The binder, a nanobody, covers a loop and the flanking helices of a MazG nucleotide pyrophosphohydrolase domain protein from Bacillales, a surface of mixed aromatic, polar and charged side chains. Every structure and outcome here is computed, and none is measured.

Target: MEIKDFEEWLIHFYNRRGWTDTTNFQKLGFLFEEVGELAQAIRLYEIRKDLPDSIPNDRHRIQENLYEELGDLLANVIIIANNYNISLDELINKHKHKLLKRFGS

Starting binder: QVQLVETGGGLVQPGGSLKLSCAASGSSISLYSVGWYRQAPGKQRELVATMGIYGGIYSEDSVKGRFTISRDNAKNTVYLQMNSLKPEDTAVYYCNAATPRSGFKEYWGQGTQVTVSS

Here is the predicted structure of the unmutated complex.
Amino acid sequence: MEIKDFEEWLIHFYNRRGWTDTTNFQKLGFLFEEVGELAQAIRLYEIRKDLPDSIPNDRHRIQENLYEELGDLLANVIIIANNYNISLDELINKHKHKLLKRFGS
Amino acid sequence: QVQLVETGGGLVQPGGSLKLSCAASGSSISLYSVGWYRQAPGKQRELVATMGIYGGIYSEDSVKGRFTISRDNAKNTVYLQMNSLKPEDTAVYYCNAATPRSGFKEYWGQGTQVTVSS
């Protein structure tokens, strides 16, 4: 799946459910919630990766949760950008240009 | 916590009308996007119609112009007015309240049967 196709699918998925029918500050609040969830997922991952092999842990579940929280965060960014008429391609290219201009290749 | 209970299902002839109600308790539905979904035997559950927090409405093409979602926040109730019913509308209809928050908080009712047959 191309990232542009995912963006289009995600916007349609949200619109069909009325999930874009929220204020910009509500959308920001949802993003803060996801940042908190990602922080918790990273903390758990980092604590568990250093455990000895003799200590049981749920590494598969912990890794799946990290994927989930990163995905949820990405979705929130895409939806906020869309509300300001910024496509993901525009966002990514503009950020790349900024870095190249400031630091070079 | 939101609990949802659907009522108003039943047997109706083709071309008839039916109004479903979904009573909510535990929290105000004004805080959620609400919707109706349906599932026919042997098929996947499908979205029928939704309403956002500020009243924006979406309906699937198969029911557009025939089904109307509404809500009464004072009564904490969601409705689905179904007109011009067809046999293919036969399904269990489920009420949904949801937000796009972490974990996608959503709540479902147990469903009400709608049967359209001559």
């Amino acid at each position: 799946m191309e990232i542009k196709d995912f963006e289009e699918w995600l916007i349609h998925f949200y619109n069909r459910r009325g999930w874009t029918d929220t204020t910009n500050f509500q959308k920001l609040g949802f993003l803060f919630e996801e940042v908190g969830e990602l922080a918790q997922a990273i903390r758990l991952y980092e604590i568990r990766k250093d455990l000895p092999d003799s200590i049981p842990n749920d590494r598969h579940r912990i890794q799946e949760n990290l994927y989930e929280e990163l995905g949820d965060l990405l979705a929130n960014v895409i939806i906020i950008a869309n509300n300001y008429n910024i496509s993901l391609d525009e966002l990514i290219n503009k950020h790349k240009h900024k870095l190249l201009k400031r630091f070079g290749s | 916590q939101v609990q949802l209970v659907e009522t108003g299902g039943g047997l109706v002839q083709p071309g008839g009308s039916l109004k479903l109600s979904c009573a909510a308790s535990g929290s105000s539905i004004s805080l959620y996007s609400v919707g109706w979904y349906r599932q026919a035997p042997g098929k996947q559950r499908e979205l029928v119609a939704t309403m956002g927090i500020y009243g924006g409405i979406y309906s699937e093409d198969s029911v557009k112009g025939r089904f109307t979602i509404s809500r009464d926040n004072a009564k904490n109730t969601v409705y689905l007015q179904m007109n011009s019913l067809k046999p293919e509308d036969t399904a269990v209809y489920y009420c949904n309240a949801a937000t796009p928050r972490s974990g996608f908080k959503e709540y479902w009712g147990q469903g009400t049967q709608v049967t359209v047959s001559s």

Numbering runs sequentially along each chain, without an antibody scheme. At the start, the binder's CDR2 loop meets the target's Arg16, Arg17 and Asp21 to Thr23, while CDR3 reaches its Trp19, Phe30 and Glu33. Each candidate makes substitutions in the working design, the best binder so far, and is compared with it.

Q: Does tyrosine in place of Phe104 favour or disfavour predicted binding?

A: Favours it. This CDR3 ring still rests against the target's Trp19, but now also touches and hydrogen-bonds to its Tyr14. The added hydroxyl probably suits this partly polar aromatic patch. The binder also gains hydrogen bonds to the target's Arg17, Glu33 and Glu34. This candidate becomes the working design.

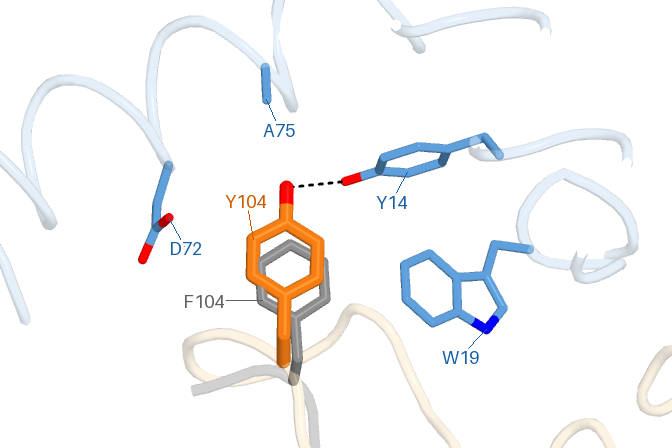
Tyrosine in place of Phe104 near Tyr14 and Trp19, with the old side chain gray, the new one orange and target residues blue. Only one of the repeated predictions is pictured each time, with dashes for its possible hydrogen bonds; only those that persist from model to model count as bonds in the text.

Q: Do tryptophan in place of Tyr58 and tyrosine in place of Arg101 raise, lower or preserve predicted binding?

A: They lower it. Trp58, in CDR2, keeps contact with the target's Arg16, though the binder's Glu60 loses its salt bridge there. Tyr101, in CDR3, stays against the target's Phe30 but trades a salt bridge with Glu33 for a hydrogen bond to Thr22. The lost charge pairs may explain why this candidate is dropped.

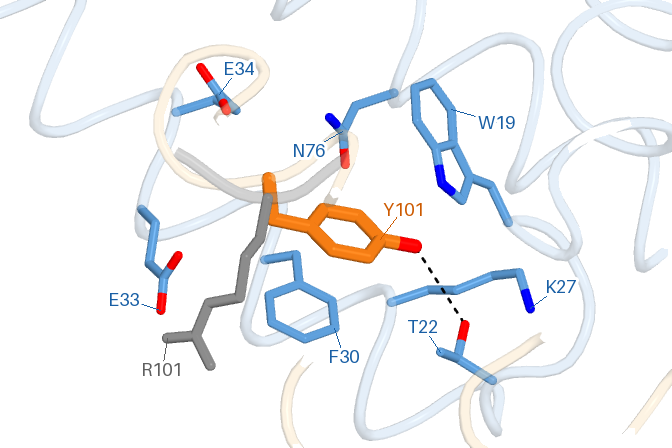
Tyrosine in place of Arg101, with the target's Thr22, Phe30 and Glu33.

Q: Do glutamate in place of Pro100 and phenylalanine in place of Tyr104 bring stronger predicted binding?

A: No, it weakens. Glu100, in CDR3, gains a salt bridge to the target's Lys27 and a hydrogen bond to Thr22, but puts a charge among aromatic rings. Phe104 gives up the hydrogen bond to the target's Tyr14, and some CDR2 backbone bonds to Asp21 disappear. Either substitution could be responsible, and neither is kept.

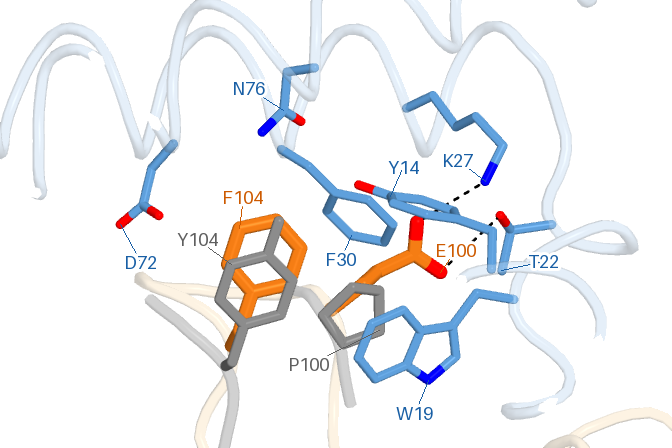
Glutamate in place of Pro100 and phenylalanine in place of Tyr104, with the target's Tyr14, Trp19 and Lys27.

Q: Is predicted binding lower or higher with leucine in place of Tyr54?

A: Higher. At this CDR2 position, leucine gives up the target's Gln26 but still covers Asp21, Thr22 and Thr23, adding a backbone-to-backbone hydrogen bond with Asp21. The binder's Arg101 also gains a salt bridge to the target's Glu34. A compact hydrophobic side chain may sit more comfortably against this loop. Leu54 joins the working design.

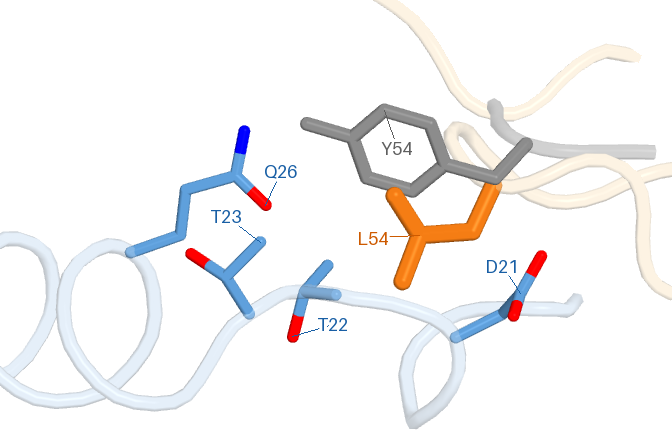
Leucine in place of Tyr54, with the target's Asp21, Thr22, Thr23 and Gln26.

Q: Is predicted binding lost with glycine in place of Leu54?

A: Yes, it declines sharply. The backbone hydrogen bonds to the target's Asp21 survive, but no side chain remains to cover Asp21, Thr22 and Thr23. That covering appears to matter, and glycine may also loosen CDR2. Leucine stays.

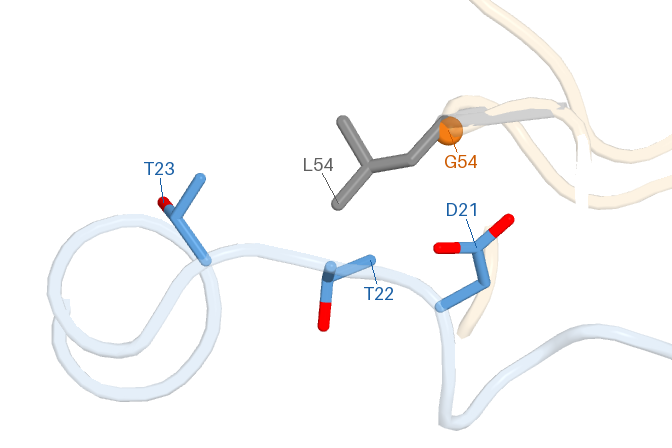
Glycine in place of Leu54, with the target's Asp21, Thr22 and Thr23.

Q: Does threonine in place of Ser33 favour or disfavour predicted binding?

A: Disfavours it. The CDR1 serine hydrogen-bonds to the backbone of the target's Arg17, whereas threonine loses that bond and presses against Gly18 and Trp19. Its extra methyl group may crowd the target's loop. It is not kept.

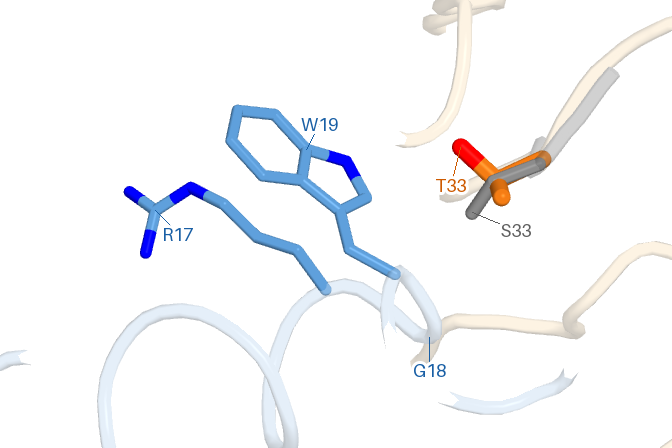
Threonine in place of Ser33, with the target's Arg17, Gly18 and Trp19.

Q: Do valine in place of Pro100 and threonine in place of Arg101 raise, lower or preserve predicted binding?

A: They lower it. Valine keeps the target's Trp19 and Phe30 but loses Thr22. Short, neutral threonine cannot replace arginine's salt bridges to the target's Glu33, Glu34 and Glu37. The missing charge is a plausible cause, as is the loss of proline's stiffness. Both are discarded.

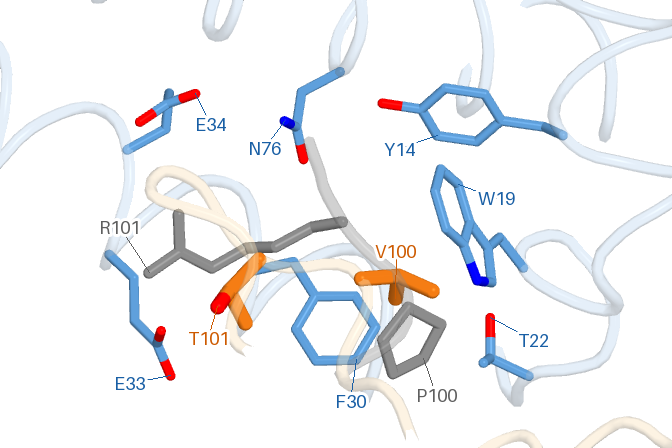
Valine in place of Pro100 and threonine in place of Arg101, with the target's Trp19, Phe30, Glu33 and Glu34.

Q: Do alanine in place of Ser33 and serine in place of Ala98 bring stronger predicted binding?

A: Yes, it strengthens. Ala33 loses the hydrogen bond to the target's Arg17 and only grazes the loop. Ser98, in CDR3, keeps alanine's contact with the target's Trp19 and adds a hydrogen bond to it, while the binder's Pro100 and Tyr104 re-engage the target's Tyr14. Small side chains seem to suit this spot, though the credit cannot be divided. Both enter the working design.

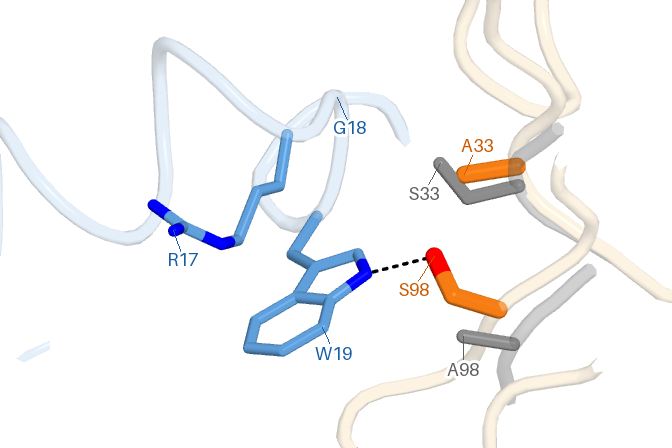
Alanine in place of Ser33 and serine in place of Ala98, with the target's Arg17, Gly18 and Trp19.

Q: Is predicted binding lower or higher with lysine in place of Tyr58 and leucine in place of Tyr104?

A: Much lower. Lys58 abandons the contact and hydrogen bond with the target's Arg16, whose positive charge may repel it, and lies against Asn15. Leu104 still touches the target's Trp19 but loses Tyr14 entirely. Separate parts of the interface suffer together, and both tyrosines stay.

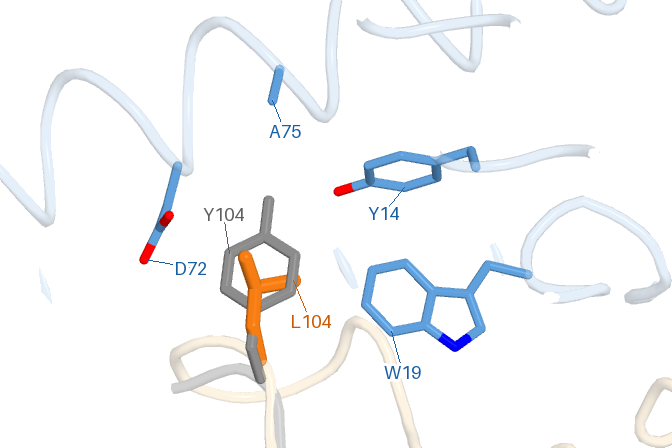
Leucine in place of Tyr104, with the target's Tyr14 and Trp19.

Q: Is predicted binding lost with valine in place of Tyr58 and valine in place of Thr99?

A: Yes, it declines. Val58 cannot hydrogen-bond through its side chain and scarcely reaches the target's Arg16. Position 99, in CDR3, only brushes the target's Trp19 before and after, so position 58 is the likelier cause. Neither is kept.

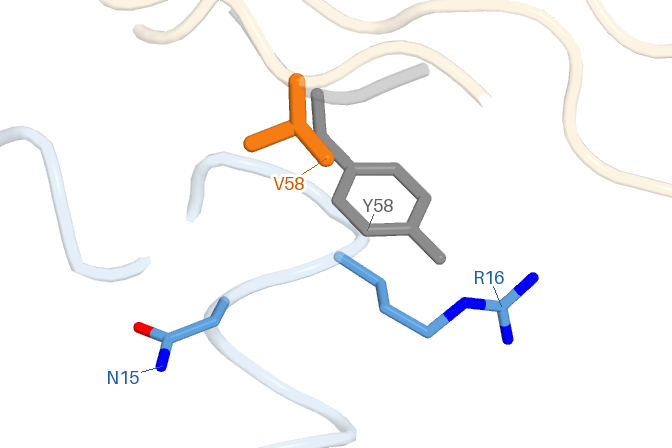
Valine in place of Tyr58, with the target's Asn15 and Arg16.

Q: Does arginine in place of Gly55 favour or disfavour predicted binding?

A: Neither, it seems. This CDR2 position hydrogen-bonds to the target's Asp21 through its backbone in both versions. The arginine forms no salt bridge, despite the nearby acid. Glycine stays.

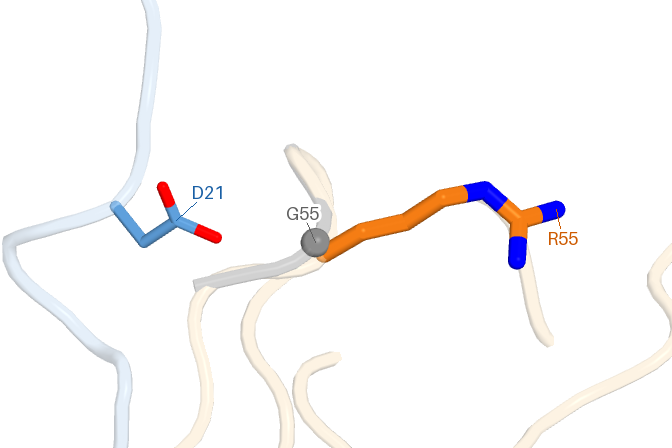
Arginine in place of Gly55, with the target's Asp21.

Q: Does tryptophan in place of Ser98 raise, lower or preserve predicted binding?

A: Lowers it greatly. Tryptophan touches the target's Trp19 without serine's hydrogen bond, and the binder's Pro100 loses contact with the target's Tyr14 and Trp19. The large ring probably pushes CDR3 off this patch. Serine stays.

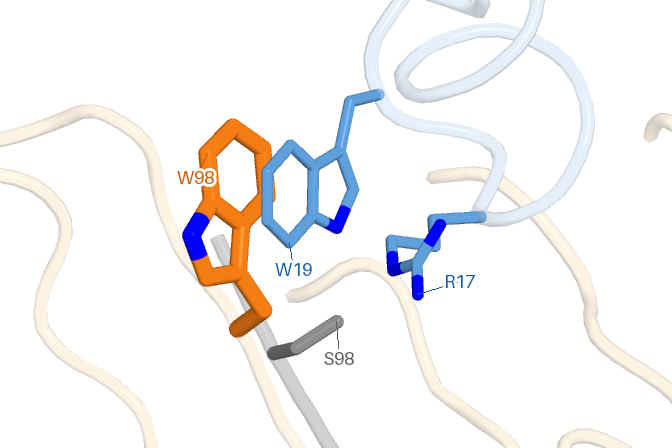
Tryptophan in place of Ser98, with the target's Arg17 and Trp19.

Q: Does histidine in place of Gly52 bring stronger predicted binding?

A: No, it weakens markedly. The CDR2 glycine only skims the target's Gly18 and Asp21. Histidine contacts both and hydrogen-bonds to Thr20 and the backbone of Asn15. However, the binder's Leu54 loses the target's Thr23, and its Tyr58 loses the hydrogen bond to Arg16. The new contacts may come at the price of displacing CDR2, and histidine is dropped.

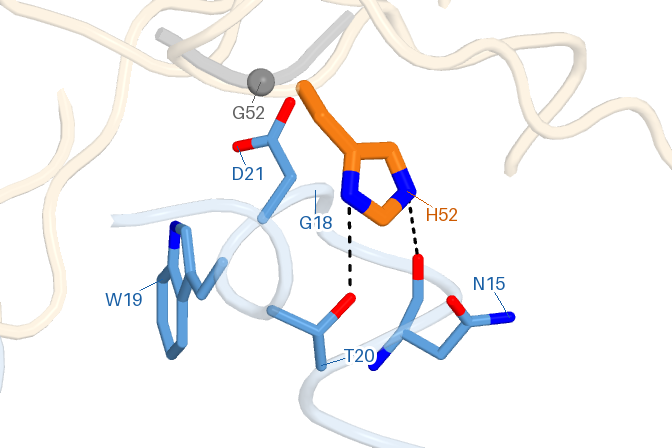
Histidine in place of Gly52, with the target's Asn15, Gly18, Thr20 and Asp21.

Q: Is predicted binding lower or higher with asparagine in place of Tyr58?

A: Neither; it is essentially the same. Asparagine lacks the ring's contact with the target's Arg16 but hydrogen-bonds to that residue's backbone. A polar link apparently can stand in for the ring. With nothing gained, tyrosine stays.

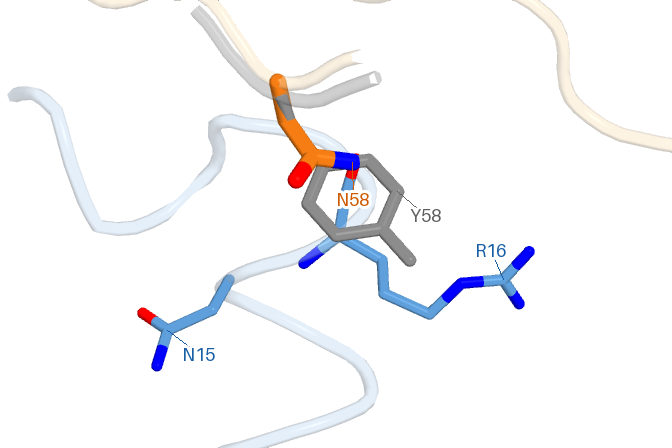
Asparagine in place of Tyr58, with the target's Asn15 and Arg16.

Q: Is predicted binding lost with isoleucine in place of Thr50 and tyrosine in place of Gly52?

A: Yes, it falls steeply. Ile50, in CDR2, lacks threonine's hydroxyl and loses the hydrogen bond to the backbone of the target's Arg16. Tyr52 lies against the target's Arg17, Gly18 and Asp21, while the binder's Gly55 and Gly56 lose their bonds to Asp21. Crowding at 52 is again plausible, though isoleucine may share the blame. Both are discarded.

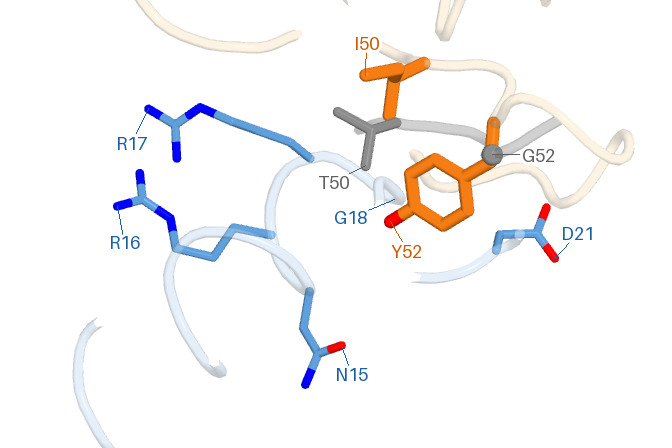
Isoleucine in place of Thr50 and tyrosine in place of Gly52, with the target's Arg16, Arg17, Gly18 and Asp21.

Q: Do alanine in place of Gly103 and methionine in place of Tyr104 favour or disfavour predicted binding?

A: They disfavour it. Neither new CDR3 residue keeps a consistent contact. Gly103 only grazes the target's Asp72, so the greater loss is probably tyrosine's hold on the target's Tyr14 and Trp19. The working design stands.

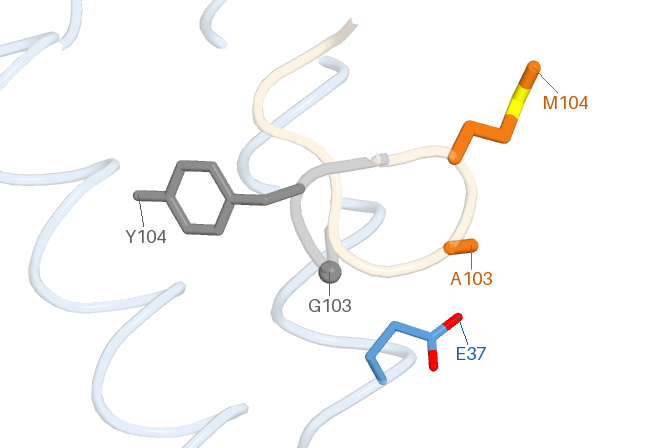
Alanine in place of Gly103 and methionine in place of Tyr104, with the target's Glu37 and the old binder laid onto the new pose.

Q: Does phenylalanine in place of Ile53 raise, lower or preserve predicted binding?

A: Preserves it. This CDR2 position keeps the target's Thr22, adds contact with Trp19 and gains backbone hydrogen bonds to Asp21. The contacts do not explain why no benefit follows. Isoleucine stays.

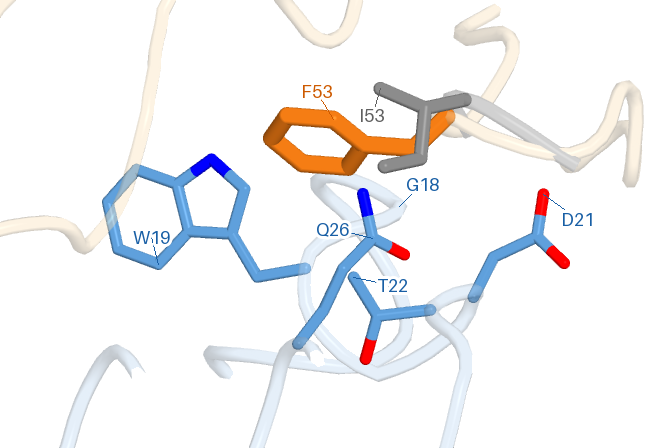
Phenylalanine in place of Ile53, with the target's Trp19, Asp21 and Thr22.

Q: Do phenylalanine in place of Leu54 and tyrosine in place of Arg101 bring stronger predicted binding?

A: No, it is far weaker. Phe54 keeps leucine's contacts and reaches the target's Gln26, as the earlier, less favoured tyrosine did. Tyr101 stays against the target's Phe30 but loses the salt bridge to Glu33. Both extra bulk and lost charge may contribute, and neither substitution is kept.

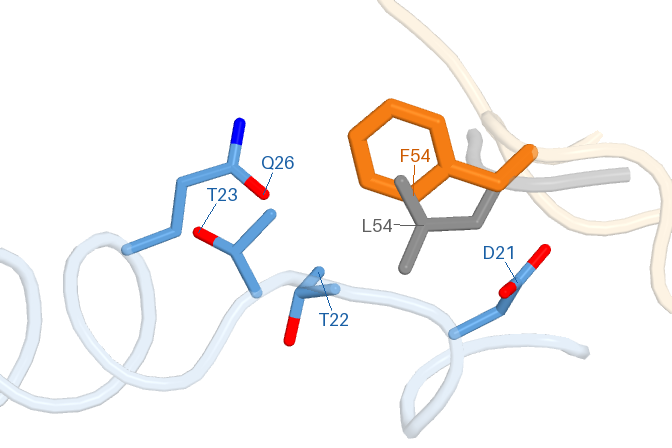
Phenylalanine in place of Leu54, with the target's Asp21, Thr22, Thr23 and Gln26.

Q: Is predicted binding lower or higher with serine in place of Gly52 and histidine in place of Tyr104?

A: Lower. Ser52 hydrogen-bonds to the target's Asp21, but the binder's Leu54 and Gly55 lose their backbone bonds to it. His104 leaves the target's Tyr14 and Trp19 for Glu37. Either shift could account for the decline, and both substitutions are dropped.

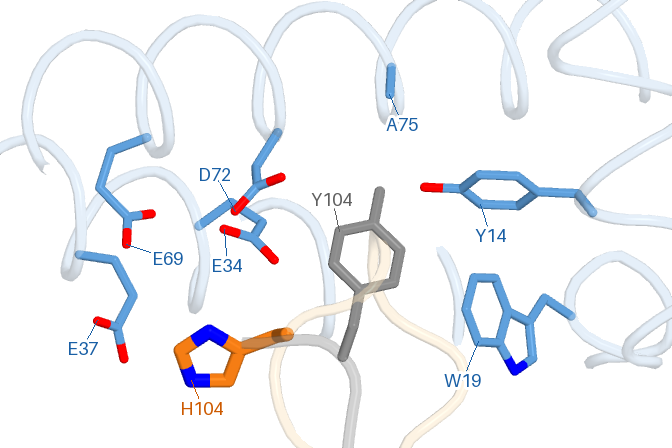
Histidine in place of Tyr104, with the target's Tyr14, Trp19 and Glu37.

The best design overall carries Ala33, Leu54, Ser98 and Tyr104. It is predicted to bind far better than the starting binder, and its interface is modelled with confidence.

Final binder: QVQLVETGGGLVQPGGSLKLSCAASGSSISLYAVGWYRQAPGKQRELVATMGILGGIYSEDSVKGRFTISRDNAKNTVYLQMNSLKPEDTAVYYCNASTPRSGYKEYWGQGTQVTVSS

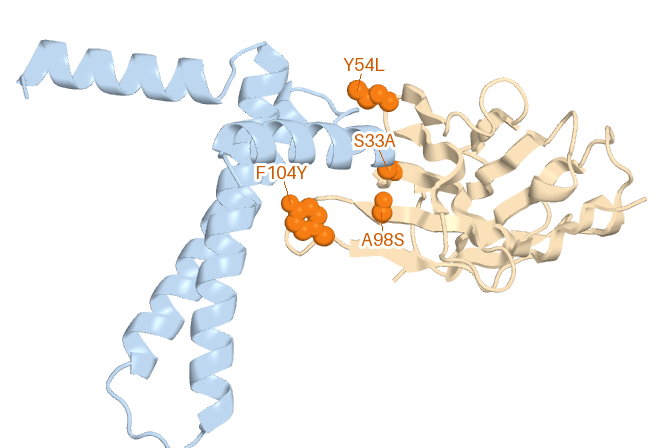
The final complex, with the target pale blue, the binder pale orange and side chains that differ from the start as orange spheres.

Against the target's Tyr14, Trp19 and Phe30, the predictions favour tyrosine at binder position 104 and a small residue at 98, with serine paired with alanine at 33. They also favour keeping Pro100 and Arg101, whose positive charge meets the target's Glu33, although these are only ever replaced alongside other substitutions.

Along the target's Asp21 to Thr23, they favour leucine at binder position 54 and a CDR2 backbone that hydrogen-bonds to Asp21, with glycine at 52. Positions 53 and 55 tolerate the larger residues tried. The target's Arg16 appears to want polar partners: the binder's Thr50, Glu60, and tyrosine or asparagine at 58.

The predictions argue against bulk at binder positions 52 and 98, threonine at 33, removing the side chain at 54, and giving up the tyrosine at 104 or the charge at 101.